Swapping residues in a minibinder against a hemerythrin-like protein

The target was a hemerythrin-like domain-containing protein from Burkholderiales.

Target sequence: MNREGAAAPCDPLTWDERLESGVLAIDLQHRVLFQLLQRVGEADGDDPSTRLAEVLSQLRAYADYHFRYEEDWMRRHAVDGQEHAWHEHLHAGFADSLADMATRLQQGQLSVTELGQFLRRWLIGHIVEQDLPLLRQAQRRQAWQA

Starting minibinder: SRLKRFVELFKKALRERIEETGSEKLKELLKELEGIEDPYEAMRAIEKFGVENKEKELLSRHPNSWVAV

In silico complex, binder last:
């Protein structure tokens, strides 16, 4: 259970200022991902299979863009090579998981609720446990060294 | 297109942040993006903003780091 999302399966996904890293562009991109996740939960409309597929396509594309931005940010700010490689590994793992889940959803082997719960847990956990410590420490290190 | 959708999503997130903070810097970015019809140009403006504001934000928070030289 995530510290930030403590027992959060019943809570709506909402932005929390504690999720902000101080890297404004990345924080705004995280907000976009939260908006897309909300739309996954709203795919119970009149044509849920088509609307859900469109939202998942947008989520996959935006997540790919966002991950490349973060990785580029790490390169520009001289983040340690092992931390950078670990982050790339986590991002690739998520991309693979999302592609697999999209396939299982298409085959009727995954519910929208299960998908939404996975995505929320992963995103919040990734931001809290991986992104925030790395981004905040890198900013402090650069300010201290200059 | 996909880039057009990215720009729309980013502008929505940007409006929410402006409402929370009142930031003039973000208002200027939004005004710039609303004047750009080509989504490729809009994405380049977003990327430029990200680069410029990282450097300015770092110096603003820790001004002594660059003055100490």
């Amino acid at each position: 259970m995530n510290r930030e999302g403590a027992a959060a399966p019943c809570d709506p996904l909402t932005w929390d200022e504690r999720l902000e890293s101080g890297v404004l562009a990345i924080d705004l991109q995280h907000r976009v991902l939260f908006q897309l996740l909300q739309r996954v939960g709203e795919a119970d409309g009149d044509d849920p299979s088509t609307r859900l597929a469109e939202v998942l396509s947008q989520l996959r594309a935006y997540a790919d863009y966002h991950f490349r931005y973060e990785e580029d940010w790490m390169r520009r700010h001289a983040v340690d090579g092992q931390e950078h490689a670990w982050h790339e590994h986590l991002h690739a793992g998520f991309a693979d998981s999302l592609a697999d889940m999209a396939t299982r959803l298409q085959q009727g082997q995954l519910s929208v609720t299960e998908l939404g719960q996975f995505l929320r847990r992963w995103l919040i956990g990734h931001i809290v446990e991986q992104d925030l410590p790395l981004l905040r420490q890198a900013q402090r290190r650069q300010a201290w060294q200059a | 297109s996909r880039l057009k959708r990215f720009v729309e999503l980013f502008k929505k997130a940007l409006r929410e942040r402006i409402e929370e903070t009142g930031s003039e810097k973000l208002k200027e970015l939004l005004k710039e993006l609303e004047g750009i019809e080509d989504p490729y140009e809009a994405m380049r403006a977003i990327e430029k903003f990200g680069v410029e504001n990282k450097e300015k934000e770092l110096l603003s928070r820790h001004p002594n780091s660059w003055v100490a030289v």

All structures and binding outcomes here were predicted by computer, and none was measured in the lab.

1. Leu9Phe replaced a leucine in the binder's first helix that lay against target Val32 and Leu36. The result was a large predicted loss, so the starting design remained the baseline. The variant could not be placed reliably on the target, possibly because this spot had no room for an aromatic ring.

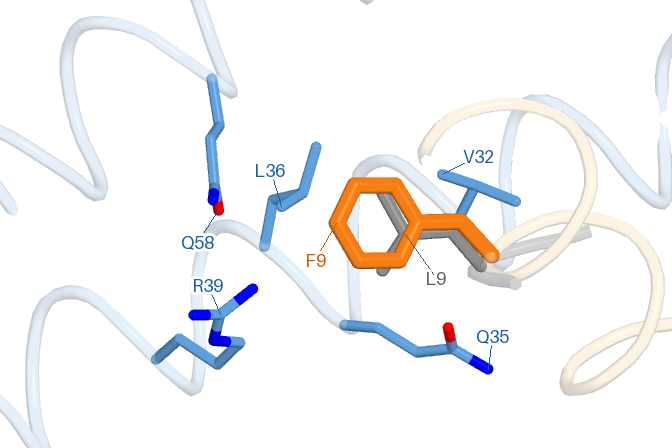
Leu9Phe is shown with the old side chain in gray, the new one in orange, and target residues including Val32 and Leu36 in blue. Dashes in these pictures mark polar contacts in a single prediction; the description keeps to bonds found in a majority of the models.

2. Phe49Val changed a third-helix residue that rested on target Leu24. A predicted gain made this variant the new baseline. Val49 touched target Leu24 and Ala25, and the binder shifted, bringing its Ala13 against target Leu28 and its Glu47 against target Tyr69. The smaller hydrophobic side chain probably let both helices settle better.

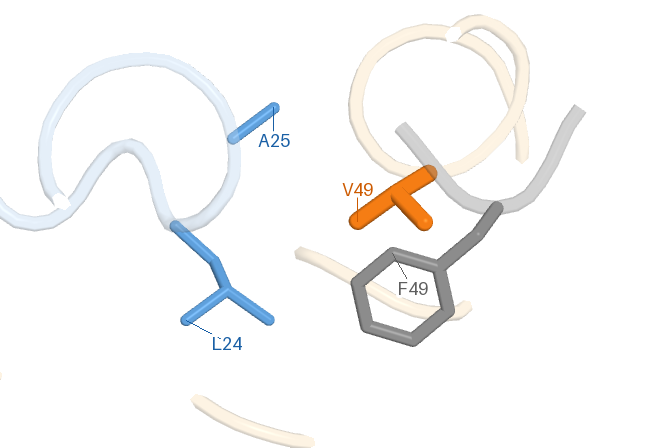
Phe49Val is shown beside target Leu24 and Ala25.

3. Arg2Pro removed an arginine that leaned on target Ala61. It gave a predicted loss and was dropped. Pro2 found no lasting contact, and binder Val49 lost touch with target Leu24. Proline likely lacked the reach to hold this end of the helix against the target.

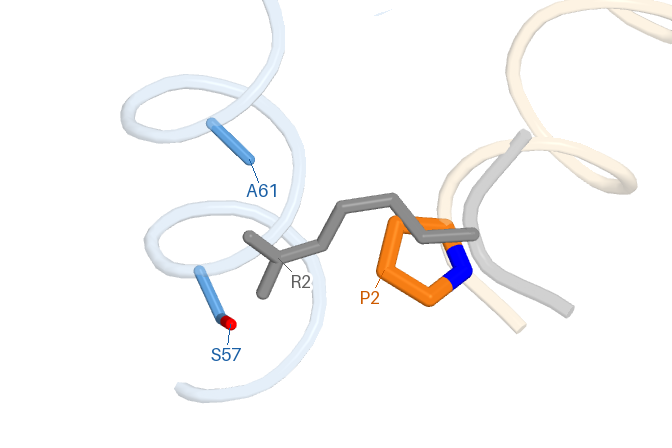
Arg2Pro appears with target Ser57 and Ala61.

4. Leu26Phe and Glu55Gln came together. Binder Leu26, in the second helix, had touched target Leu24, while Glu55 had no regular partner. The pair produced a large predicted loss. In a shifted pose, Phe26 still met target Leu24 and Gln55 grazed target Gln142, contacts that did not explain the result or single out either swap.

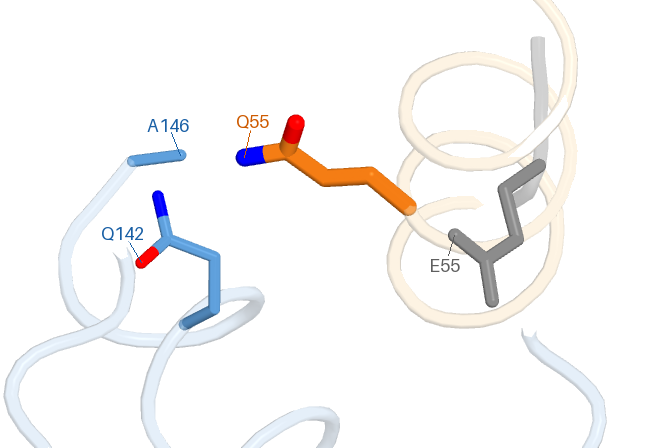
Glu55Gln is shown near target Gln142 and Ala146.

5. Lys12Tyr and Ala13Trp altered neighbors on the first helix, where Lys12 had touched target Gln35 and Ala13 had sat against target Leu28 and Arg31. The predicted loss was large, and no dependable binding pose emerged. Tryptophan may have overfilled the alanine's space, although the tyrosine could also have contributed.

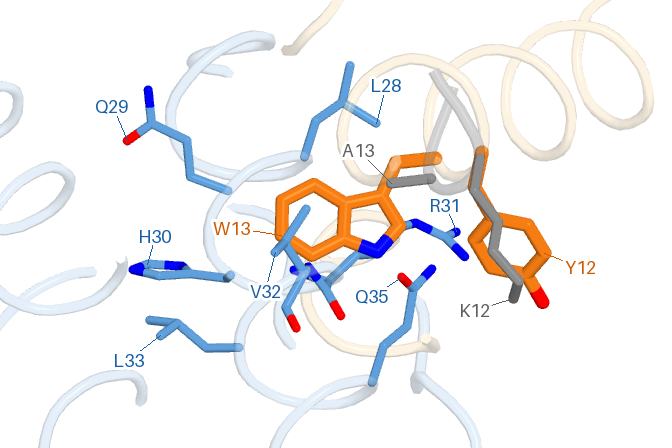
Lys12Tyr and Ala13Trp are overlaid on the earlier pose near target Leu28, Arg31 and Gln35.

6. Lys12Leu changed only the lysine that lay on target Gln35. This brought a predicted loss, leaving the baseline as it was. Leu12 still touched the same glutamine, so the contacts offered no clear cause. A charged side chain may simply have suited this polar spot better.

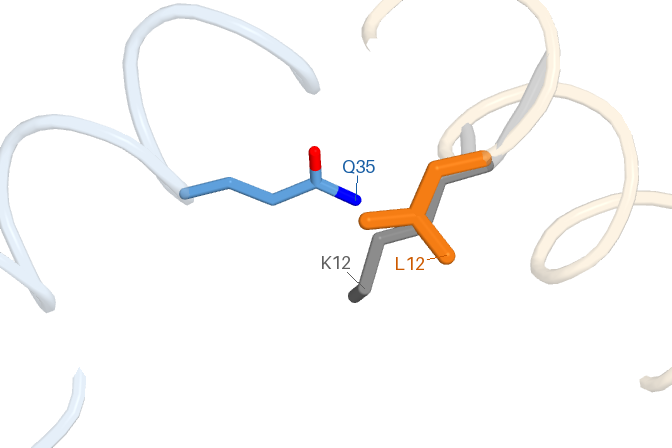
Lys12Leu is shown next to target Gln35.

7. Ile46Leu and Glu47Leu were paired in the third helix. Ile46 had brushed target Tyr65, while Glu47 had rested on target Tyr69 and made a backbone hydrogen bond to it. A large predicted loss followed, and the binder's placement became uncertain. Either the altered branching at 46 or the missing carboxylate at 47 could have unsettled the fit.

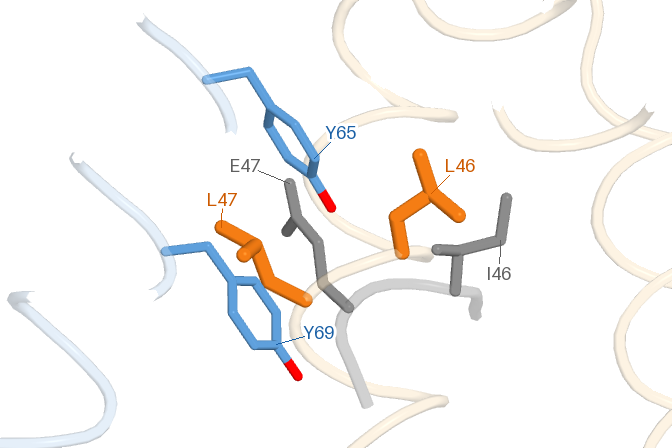
Ile46Leu and Glu47Leu appear with target Tyr65 and Tyr69.

8. Ala13Asp changed the alanine against target Leu28 and Arg31, and Val69Ser changed the binder's last residue, which had no consistent contact. Together they caused a large predicted loss. The binder adopted a different pose in which neither new residue held the target. A charge pressed against target Leu28 seemed the likelier cause, though neither swap was tested alone.

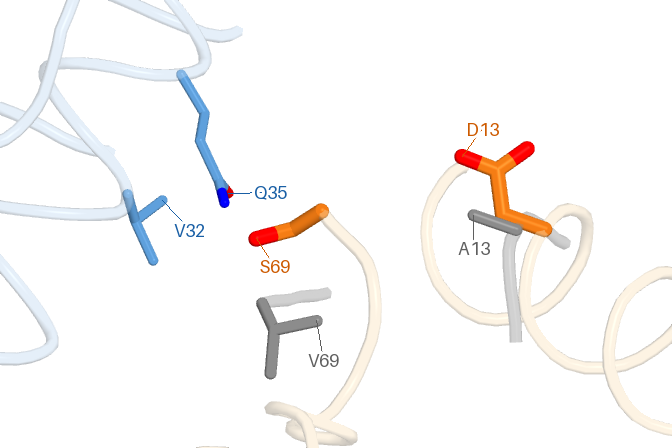
The Ala13Asp and Val69Ser variant is shown with target Val32 and Gln35.

9. Phe10Trp enlarged a first-helix ring that touched target Leu28. It delivered a predicted gain and joined Val49 in the baseline. Trp10 spread across target Leu24, Ala25, Leu28 and Gln29 and hydrogen-bonded to the backbone of Ala25, while binder Arg5 came to rest on target Gln58. The indole probably helped by combining a broad hydrophobic face with a hydrogen bond donor.

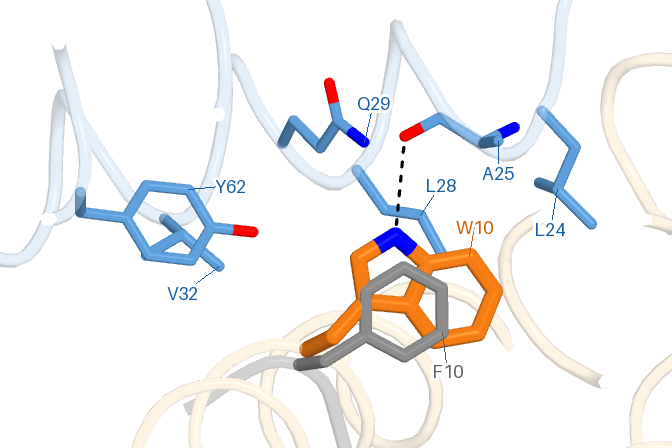
Phe10Trp is shown among target Leu24, Ala25, Leu28 and Gln29.

10. Leu9Ala trimmed the leucine resting on target Val32. Predicted binding was essentially unchanged, and the swap was not kept. The pose shifted and Ala9 still reached that valine, suggesting that leucine's full bulk was dispensable, even though phenylalanine had been poorly tolerated.

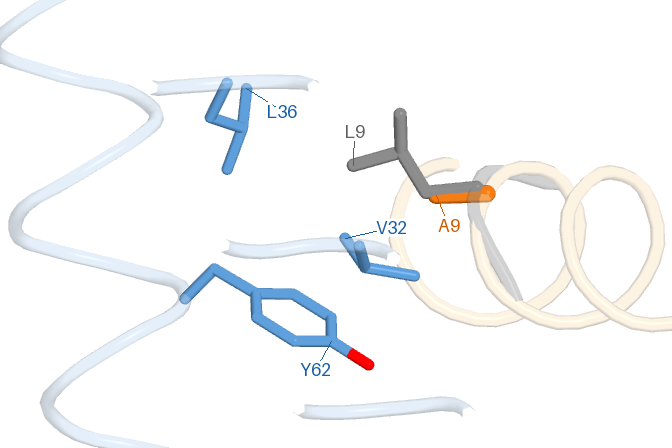
Leu9Ala appears with target Val32, Leu36 and Tyr62.

11. Arg5Glu was combined with Leu9Ala, at positions touching target Gln58 and Val32, respectively. The prediction again came out about level, and the baseline stood. Glu5 only skimmed target Gln58, Ala9 stayed on target Val32, and binder Arg2 gained a hydrogen bond to target Ser57. A positive charge at position 5 therefore seemed unnecessary.

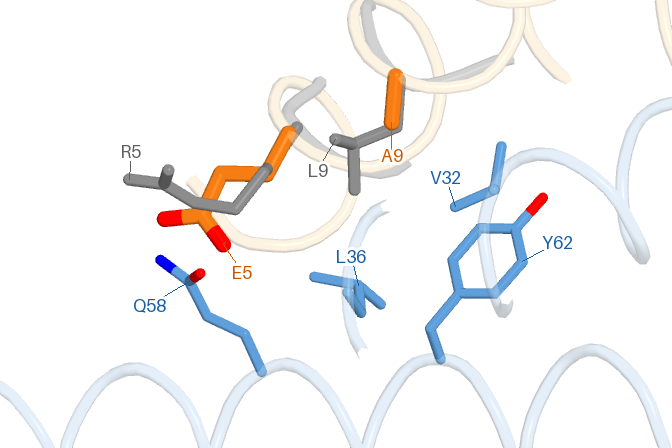
Arg5Glu and Leu9Ala are shown near target Gln58 and Val32.

12. Leu9Val and Glu47Tyr changed the first and third helices at once. Leu9 had touched target Val32, while Glu47 had hydrogen-bonded to target Tyr65 and lain against target Tyr69, with a backbone hydrogen bond there too. The variant suffered a large predicted loss and had no trustworthy pose. Since position 9 had accepted alanine, a bulky ring at 47 was the stronger suspect, but valine favors helices less and could not be cleared.

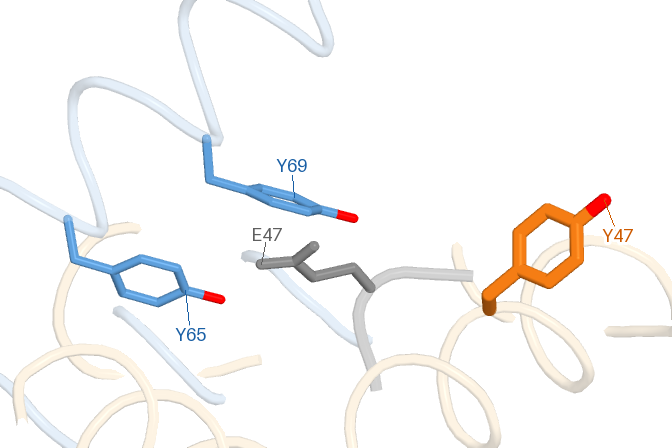
Glu47Tyr is overlaid on the earlier pose beside target Tyr65 and Tyr69.

13. Trp10Tyr replaced the indole that covered target Leu24, Ala25, Leu28 and Gln29. The outcome was a large predicted loss, so tryptophan stayed. Tyr10 kept only target Leu28 and lacked the backbone hydrogen bond. As the pose shifted, binder Arg5, Phe6 and Leu14 came away from target Gln58, Tyr65 and Leu28, respectively, and Arg5 approached the similarly charged target Arg39. Tyrosine apparently could not reproduce tryptophan's breadth or donor geometry.

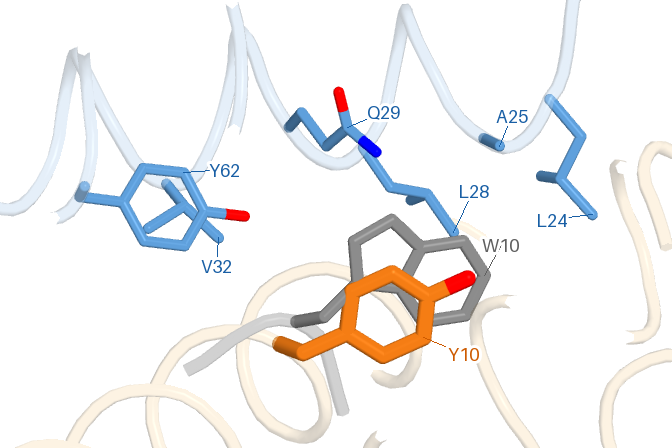
Trp10Tyr is shown among target Leu24, Ala25, Leu28 and Gln29.

14. Lys12Glu and Arg17Leu were made together in the first helix. Lys12 had by now only grazed target Gln35, while Arg17 had formed a salt bridge with target Glu20 and touched target Leu28. The pair gave a predicted gain and both entered the baseline. Glu12 still grazed target Gln35, and Leu17 lay against target Arg31. The binder shifted, and its Trp10 left target Ala25 and met target Tyr62 and Tyr65, hydrogen-bonding to Tyr62. Binder Arg5 also lost target Gln58. Less positive charge near target Arg31 may have outweighed the lost salt bridge, but neither swap could be credited separately.

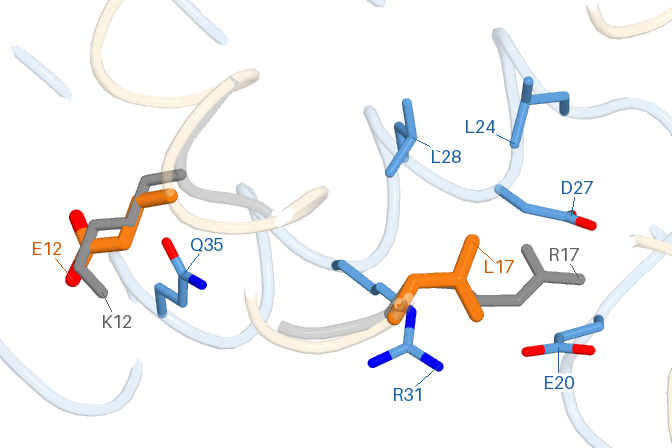
Lys12Glu and Arg17Leu appear with target Glu20, Leu28, Arg31 and Gln35.

15. Glu55Leu changed a third-helix glutamate with no persistent target contact. It led to a large predicted loss, with no convincing placement of the binder. Direct contacts did not account for this, though the glutamate may have supported the binder's own fold or charge balance.

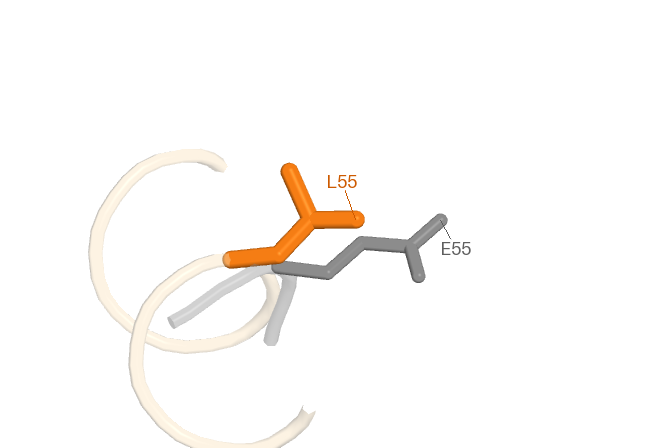
Glu55Leu is shown with no target residue near enough to draw.

16. Leu17Ile moved the branch point of the side chain lying on target Arg31. This registered as a predicted loss, and leucine was retained. Ile17 kept that contact in a shifted pose, binder Trp10 and Ala13 picked up target Leu28, and binder Glu20 moved away from target Glu20. Those changes looked harmless, so the cause was unclear, though isoleucine's weaker preference for helices may have mattered.

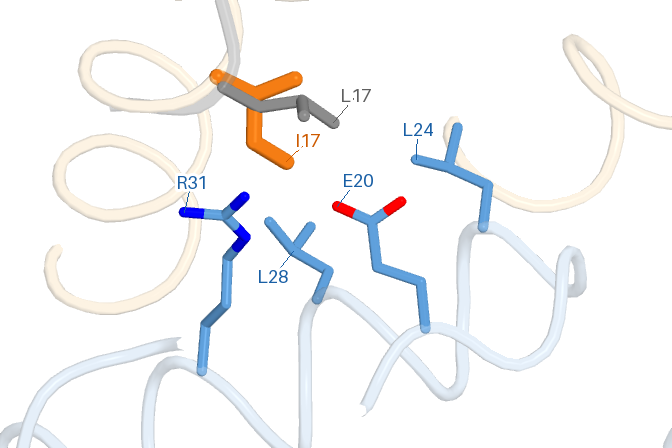
Leu17Ile is shown with target Glu20, Leu24, Leu28 and Arg31.

17. Leu9Phe and Glu55Leu were combined, replacing the leucine on target Val32 and the glutamate without a regular partner. The variant showed a large predicted loss and no reliable pose. Each swap had done the same alone, so either could have been enough.

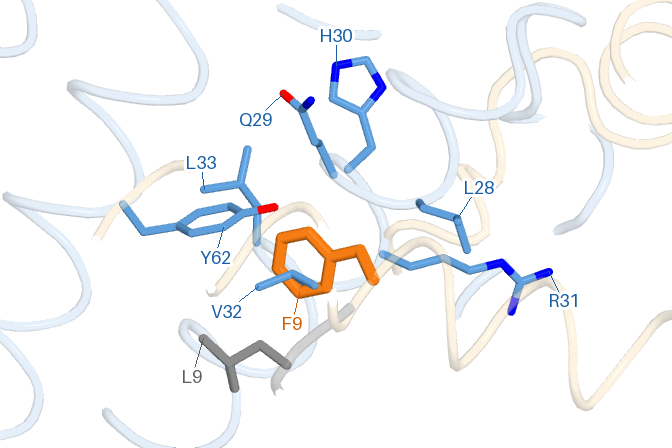
Leu9Phe is overlaid on the earlier pose near target Leu28, Val32 and Tyr62.

The best design overall was variant 14, which carried Phe10Trp, Lys12Glu, Arg17Leu and Phe49Val. It represented a large predicted gain over the start, and its interface was modelled with confidence.

Final sequence: SRLKRFVELWKEALRELIEETGSEKLKELLKELEGIEDPYEAMRAIEKVGVENKEKELLSRHPNSWVAV

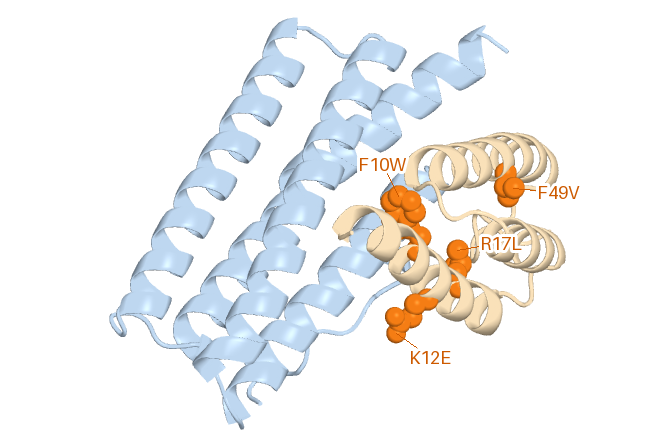
The final complex is shown with the target in pale blue, the binder in pale orange and the changed side chains as orange spheres.

The predictions favored a binder that met this target with its first and third helices. On the first, aromatic binder residues Phe6 and Trp10 covered target Tyr62 and Tyr65, and tryptophan outperformed both smaller rings at position 10. Position 9 accepted leucine or alanine against target Val32, and binder Leu14 touched target Leu28. Around target Arg31, the best design placed a small Ala13, a hydrophobic Leu17 and salt bridges from Glu16 and Glu20, with an acidic Glu12 nearby. Binder Arg2 held target Ser57 and Ala61.

On the third helix, the predictions favored compact valine over phenylalanine at 49, against target Leu24. Binder Met43 and Ile46 supplied hydrophobic packing around target Ala25, while Glu47 hydrogen-bonded to target Tyr69 and paired with target Arg76. Binder positions 6, 14, 16, 20 and 43 were never varied, so their roles rested on modelled contacts alone.

Single swaps argued against proline at 2, phenylalanine at 9, tyrosine at 10, leucine at 12 or 55, and isoleucine at 17. Bulk or negative charge at 13 and replacement of Glu47 also looked worth avoiding, although those predicted losses came only from paired swaps.